# Side-chain changes in a minibinder against a PepSY domain

Target, a PepSY domain-containing protein from Cyanophyceae: MSNPSSPTSATSAPEVGTPVDRLSDFVGARAGQAENAIQERGYRFVKADNSSGDAVYSYWQEIDTQYCVVIRTAEGRYDSIIYNGAAGNCQP

Starting binder, 94 residues: NEEIIEILAALLDAAKTFADDLPDEDGDAATAFYALKLAGKAALQNGQKTVTITIDRDTGKATISDENSRYPMSRRASRRFLRQLRRFLRLLRQ

In silico complex, binder last:
């Protein structure tokens, strides 16, 4: 099966679920305490989404690439910071 | 209206600071306070006027909501969140 992935693979968003290396040091940090640092590293808060009360998902746009990043918060701490695809996945 | 926005932001910051001191066994309450702060942040960014906490008295479940989002909580998380919220509000009166 031919896949027109050359322009997509070379310049496209990381695969969904790929850890965001530039923010990996915040995994385990108390939620909200790193918010200024995340913004300083080039991420803009877009929205948050609900869970069953166990976790909150916040969506951040990586400013220089427009890629969407999702940060999971549970038990009061960030426990996952991964890419969530292209810019459209962050739009309200 | 700038004064109301400043008061809301200060209140949300104070609630988050209170939640930062919660022990790990209250982590689900800390998550709820973060959800409340995020709902307030989204409301302020989008010009929205309300953030609401709704309590279903039959199930004991609370929901934090704004015009675009809902953050439903389990009964256990709701009870712990509301207990800590009451403590926070009492501290504001000192």
């Amino acid at each position: 099966m031919s896949n027109p992935s050359s322009p997509t693979s070379a310049t496209s968003a990381p695969e969904v679920g790929t850890p965001v290396d530039r923010l990996s040091d915040f995994v385990g940090a108390r939620a909200g305490q790193a918010e200024n640092a995340i913004q300083e590293r080039g991420y803009r808060f877009v929205k948050a989404d609900n869970s069953s009360g166990d976790a909150v998902y916040s969506y951040w746009q990586e400013i220089d690439t427009q890629y969407c990043v999702v940060i999971r918060t549970a038990e009061g701490r960030y426990d996952s910071i991964i890419y969530n695809g292209a810019a459209g996945n962050c739009q309200p | 209206n700038e004064e109301i926005i400043e008061i809301l932001a200060a209140l949300l910051d104070a609630a988050k600071t209170f939640a930062d001191d919660l022990p790990d066994e209250d982590g689900d309450a800390a998550t709820a306070f973060y959800a409340l702060k995020l709902a307030g942040k989204a409301a302020l960014q989008n010009g929205q006027k309300t953030v609401t906490i709704t309590i279903d008295r039959d199930t004991g479940k609370a929901t934090i909501s704004d015009e675009n989002s809902r953050y439903p909580m389990s009964r256990r998380a709701s009870r712990r969140f509301l207990r800590q919220l009451r403590r926070f509000l009492r501290l504001l009166r000192q």

The target site combines a helix (A31, G32, E35, Q39), strands (F45, A48, V56, T73, R77) and loops (R30, N50, D54, G76). The binder faces it with two helices, a strand and connecting loops. All structures and binding effects here are computed, and none is measured. Each step alters the incumbent, the best design so far.

## Step 1: K to D at position 37, R to E at position 70

Binder K37 forms a salt bridge with target E35, while R70 grazes target N50. Predicted binding is about the same. D37 holds no steady contact and E70 still grazes N50, suggesting that the bridge is dispensable. Neither change is kept.

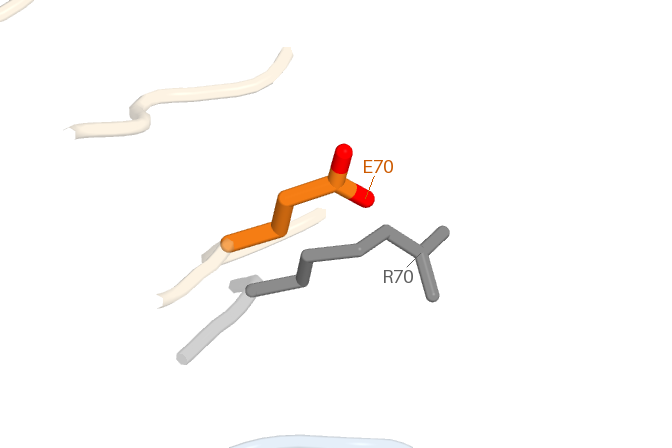
Position 70 changes from R to E, with no target residue in range; close-ups show old side chains gray, new ones orange and target residues blue. In every panel, a dashed line is a polar contact in that particular model; a bond that most other predictions lack is treated as absent in the text.

## Step 2: L to A at position 38

L38, in the binder's second helix, rests against target F45 and A48. The change makes predicted binding much weaker, and the complex cannot be modelled confidently. Alanine is probably too short to fill this hydrophobic patch.

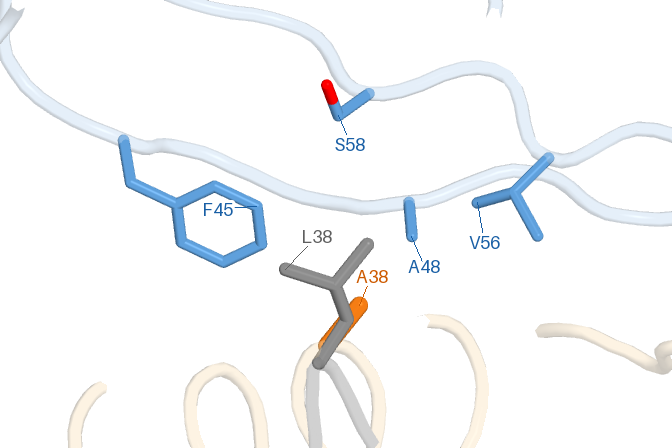
L to A at position 38, with target F45, A48, V56 and S58.

## Step 3: L to Q at position 22, Y to F at position 34

The backbone of binder loop residue L22 hydrogen-bonds to target R30, and Y34 lies against target A31, G32, T73 and Y78. Predicted binding is weaker. F34 keeps similar packing, but Q22 loses its bond and binder D24 loses its salt bridges to target R30 and R77. A disturbed loop could be responsible, as could the missing hydroxyl.

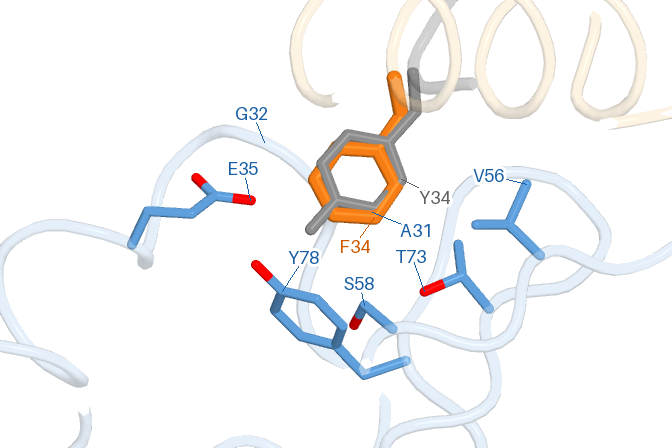
Y to F at position 34, with target residues including A31, G32, V56 and T73.

## Step 4: K to R at position 41, D to T at position 66

Binder K41, in the second helix, leans on target F45; loop residue D66 has no lasting contact. Predicted binding is stronger, and the pair enters the incumbent. R41 also lies on F45, and T66 stays unengaged. Arginine's flat end may suit the aromatic ring, though neither change is tested alone.

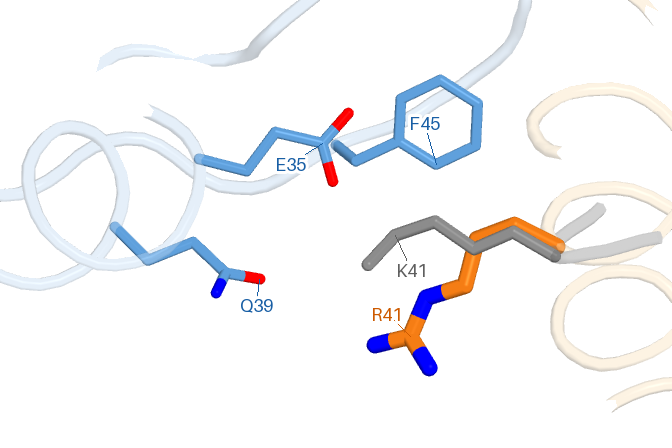
K to R at position 41, with target E35, Q39 and F45.

## Step 5: S to I at position 69, M to V at position 73

In the binder's loops, S69 hydrogen-bonds to the backbone of target A48 and M73 brushes target D54. The pair gives much weaker predicted binding. Neither new residue engages, and binder S74 and A77 let go of D54. Branched side chains may distort this segment.

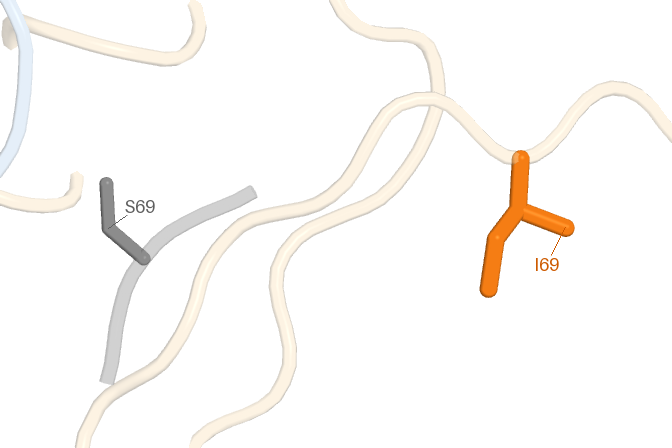
S to I at position 69, with the old binder overlaid on the new pose and no target residue in range.

## Step 6: D to G at position 28

Binder D28, early in the second helix, sits near the like-charged target D54. Predicted binding becomes much weaker. G28 gains a backbone hydrogen bond to target E75, but binder Y34 and Y71 lose theirs to target Y78 and A48. Glycine may loosen the helix, outweighing any relief from repulsion.

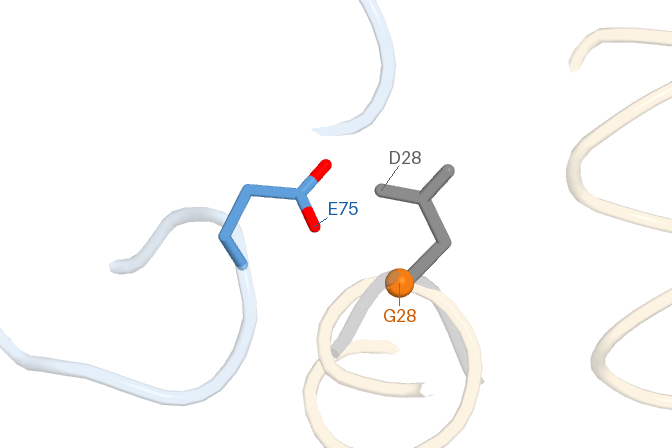
D to G at position 28, with target E75.

## Step 7: K to R at position 16, L to R at position 38

K16, in the binder's first helix, skims target G32, and L38 covers target F45 and A48. Predicted binding is far weaker, and the binder shifts. R16 makes no steady contact; R38 keeps F45 and pairs with target E35 but leaves A48. The patch probably prefers leucine to a charged group, although R16 may contribute.

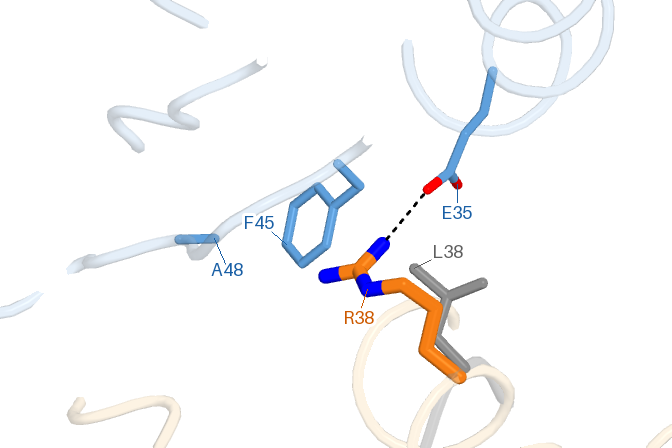
L to R at position 38, with target E35, F45 and A48, and the old binder overlaid on the new pose.

## Step 8: Q to F at position 45, N to W at position 46

Late in the second helix, binder Q45 contacts target F45 and hydrogen-bonds to its backbone, while N46 touches target P92. The result is much weaker predicted binding. The new phenylalanine finds no stable partner, and W46 settles on target F45 and V46. That packing may not repay the lost hydrogen bond.

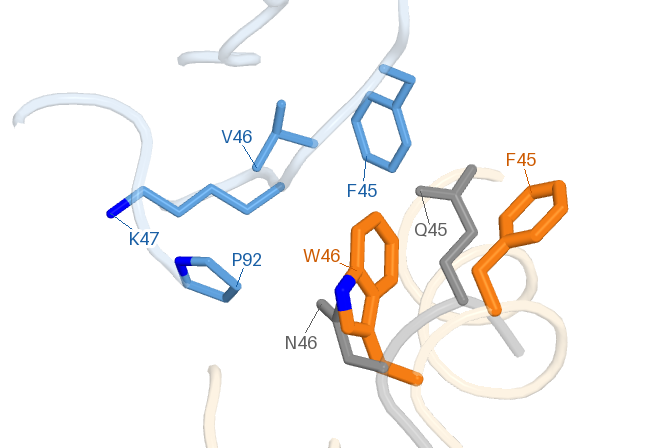
Q to F at position 45 and N to W at position 46, with target F45, V46, K47 and P92.

## Step 9: Y to S at position 34, A to I at position 35

Binder Y34 spans target A31, G32, E35, T73 and Y78, and A35 just reaches target V56. Predicted binding is much weaker, with no reliable placement of the binder. Serine likely leaves a cavity, and isoleucine may crowd V56.

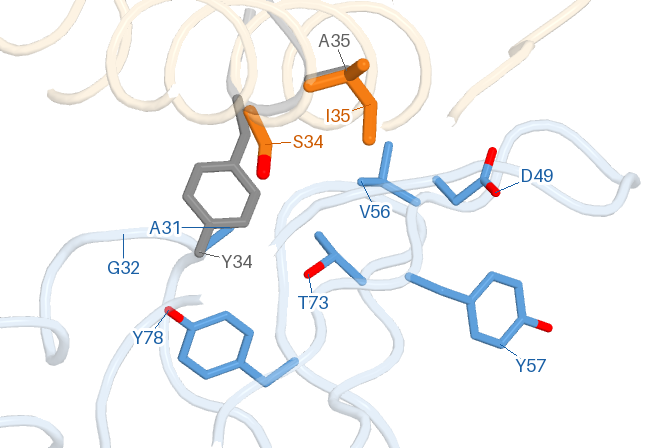
Y to S at position 34 and A to I at position 35, overlaid on the earlier pose, with target residues including A31, V56 and T73.

## Step 10: G to N at position 27, S to N at position 69

Binder G27 shares a backbone hydrogen bond with target G76, and S69 bonds to the backbone of target A48. Together the changes leave predicted binding far weaker. Both bonds survive and N27 adds target R30 and E75, yet binder T31 loses target V56 and T73. A side chain at 27 may wedge the helix away, though N69 could share the blame.

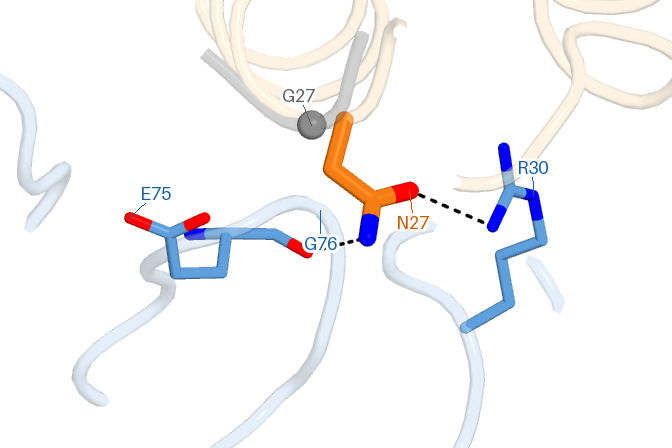
G to N at position 27, with target R30, E75 and G76.

## Step 11: K to Y at position 37

Binder K37 is still paired with target E35. Predicted binding is stronger, and this design becomes the incumbent. Y37 both lies against E35 and hydrogen-bonds to it, while binder K16 takes up a salt bridge there. Since step 1 tolerates losing the lysine, the gain plausibly comes from the ring's added surface and the recruitment of K16.

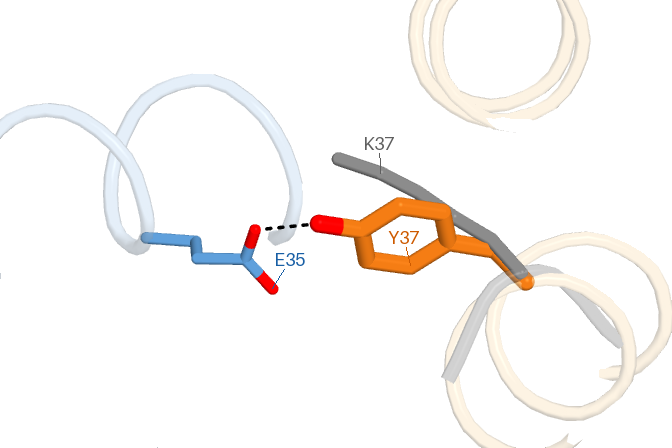
K to Y at position 37, with target E35.

## Step 12: A to V at position 19

A19, in the binder's first helix, lightly touches target R30. With this change, predicted binding is much weaker. V19 touches R30 just as lightly, so the contacts do not explain the loss; valine's poorer fit in helices is one possibility.

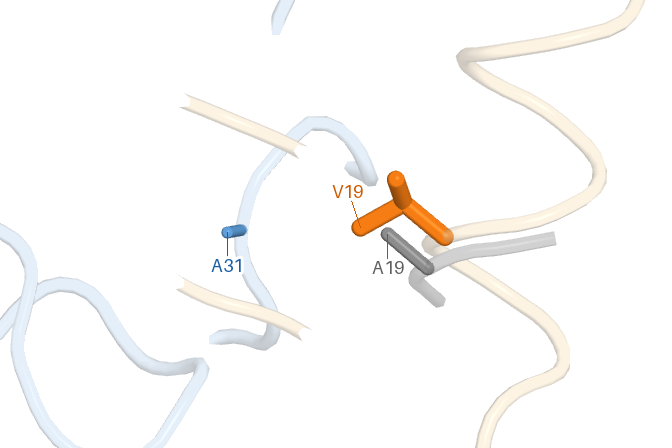
A to V at position 19, with target A31.

## Step 13: L to I at position 38, Q to K at position 45

Binder L38 now reaches target F45, A48 and V56, and Q45 bonds to the backbone of target F45. Much weaker predicted binding follows. K45 keeps its bond, but I38 misses V56 and binder K16 loses target E35. Leucine's shape may matter as well as its hydrophobicity, although K45 is a confounder.

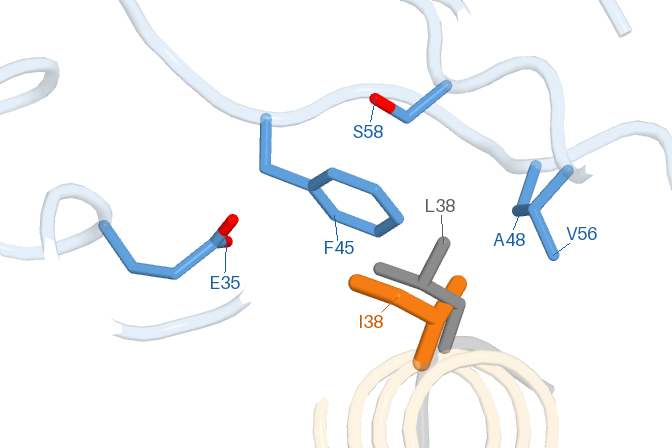
L to I at position 38, with target residues including F45, A48 and V56.

## Step 14: A to Y at position 30, R to Y at position 41

Binder A30 skims target G76. R41 now forms a salt bridge with target E35, hydrogen-bonds to Q39 and rests on F45. Predicted binding is far weaker. Y41 retains Q39 and F45 but not the bridge, and Y30 presses against target R30, A31 and G76. Lost charge, crowding or both could account for this.

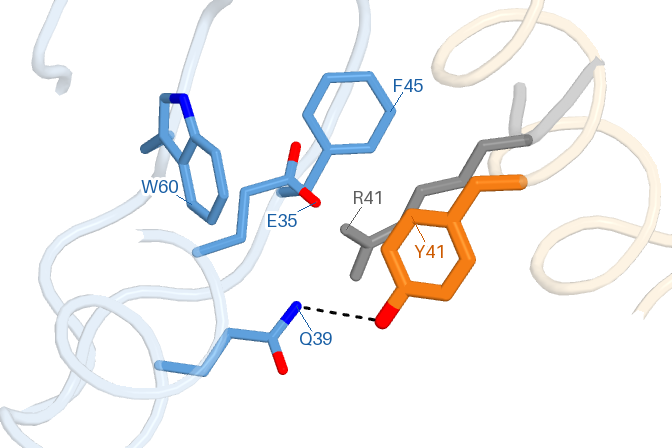
R to Y at position 41, with target E35, Q39, F45 and W60.

## Step 15: D to E at position 24, A to L at position 42

Binder D24 bridges target R30 and R77, and A42 touches target F45. Predicted binding is weaker. Both new residues keep those partners, but binder Q45 loses its hydrogen bond to the target backbone, perhaps displaced by the bulkier L42.

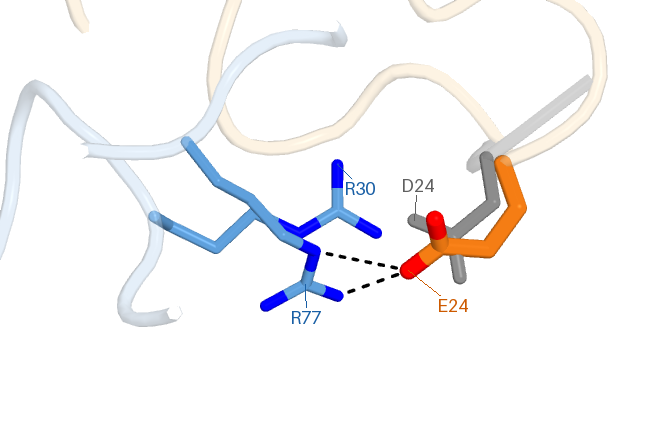
D to E at position 24, with target R30 and R77.

## Step 16: R to K at position 41, T to S at position 66

Binder R41 engages target E35, Q39 and F45, whereas T66 has no steady partner. The pair yields weaker predicted binding. K41 retains only F45, and S66 remains unengaged. Arginine's reach and multiple hydrogen-bond donors probably matter, consistent with steps 4 and 14.

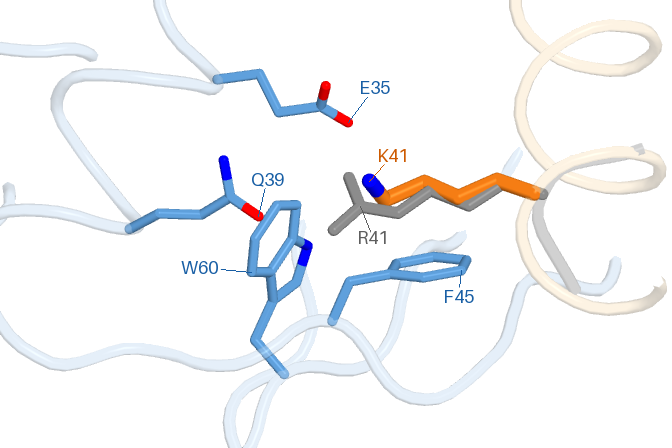
R to K at position 41, with target E35, Q39, F45 and W60.

## Step 17: L to K at position 11, Q to E at position 48

Neither L11, in the binder's first helix, nor its loop residue Q48 has a steady target contact. Predicted binding is stronger, and both changes join the incumbent. The new residues also stay unengaged, while binder A19 gains a backbone hydrogen bond to target R30 and Y34 one to G32. Other bonds are lost, so the cause is unclear and presumably indirect.

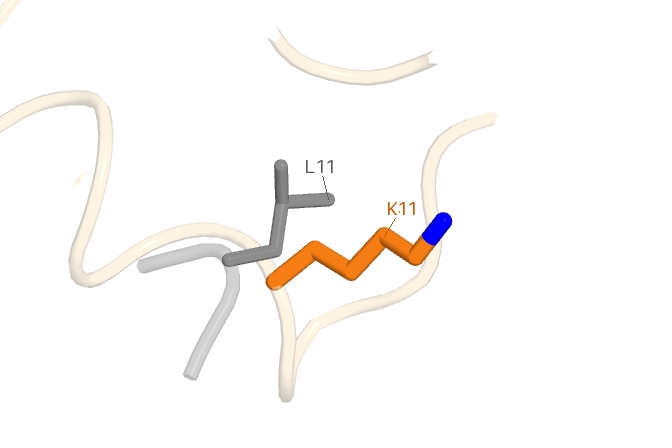
L to K at position 11, with no target residue in range.

## Step 18: K to S at position 16, M to S at position 73

Binder K16 lies on target G32 and pairs with E35; M73 grazes target N50. Predicted binding is much weaker, and the pose moves. S16 only brushes target G32 and Q33, S73 has no steady contact, and binder A19 and D20 lose hydrogen bonds. Lysine may anchor the first helix, though the methionine could also matter.

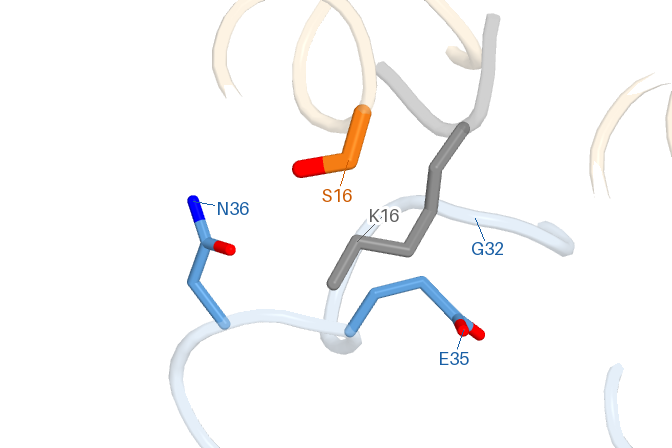
K to S at position 16, with target G32, E35 and N36, and the old binder overlaid on the new pose.

## The final design

The best design comes from step 17 and carries K11, Y37, R41, E48 and T66. Its predicted binding is much stronger than the starting binder's, and its interface is modelled with confidence.

Final binder: NEEIIEILAAKLDAAKTFADDLPDEDGDAATAFYALYLAGRAALQNGEKTVTITIDRDTGKATISTENSRYPMSRRASRRFLRQLRRFLRLLRQ

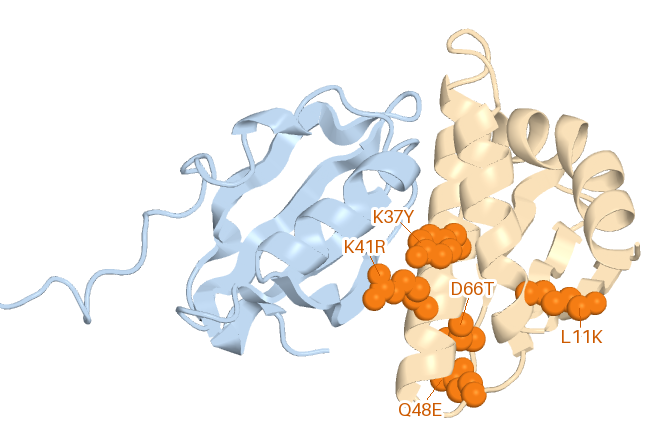
The final complex, with the target pale blue, the binder pale orange and side chains that differ from the start as orange spheres.

## What the target wants

The predictions favor leucine at binder position 38 against target F45, A48 and V56, and an aromatic ring at 34 over target A31 and G32. Around target E35, they favor tyrosine at 37, lysine at 16 and arginine at 41, which also reaches Q39 and F45. At the edges, the favored design places aspartate at 24 between target R30 and R77, T31 against target T73, Q45 by the target strand backbone, and Y71 along target A48 to N50.

They disfavor shrinking or charging position 38, glycine at 28 and valine at 19. Evidence from paired changes, which is less certain, also argues against enlarging binder G27, A30, A35 or A42, or replacing S69 or M73. Extra contacts at one position do not ensure stronger predicted binding, especially when established contacts elsewhere give way.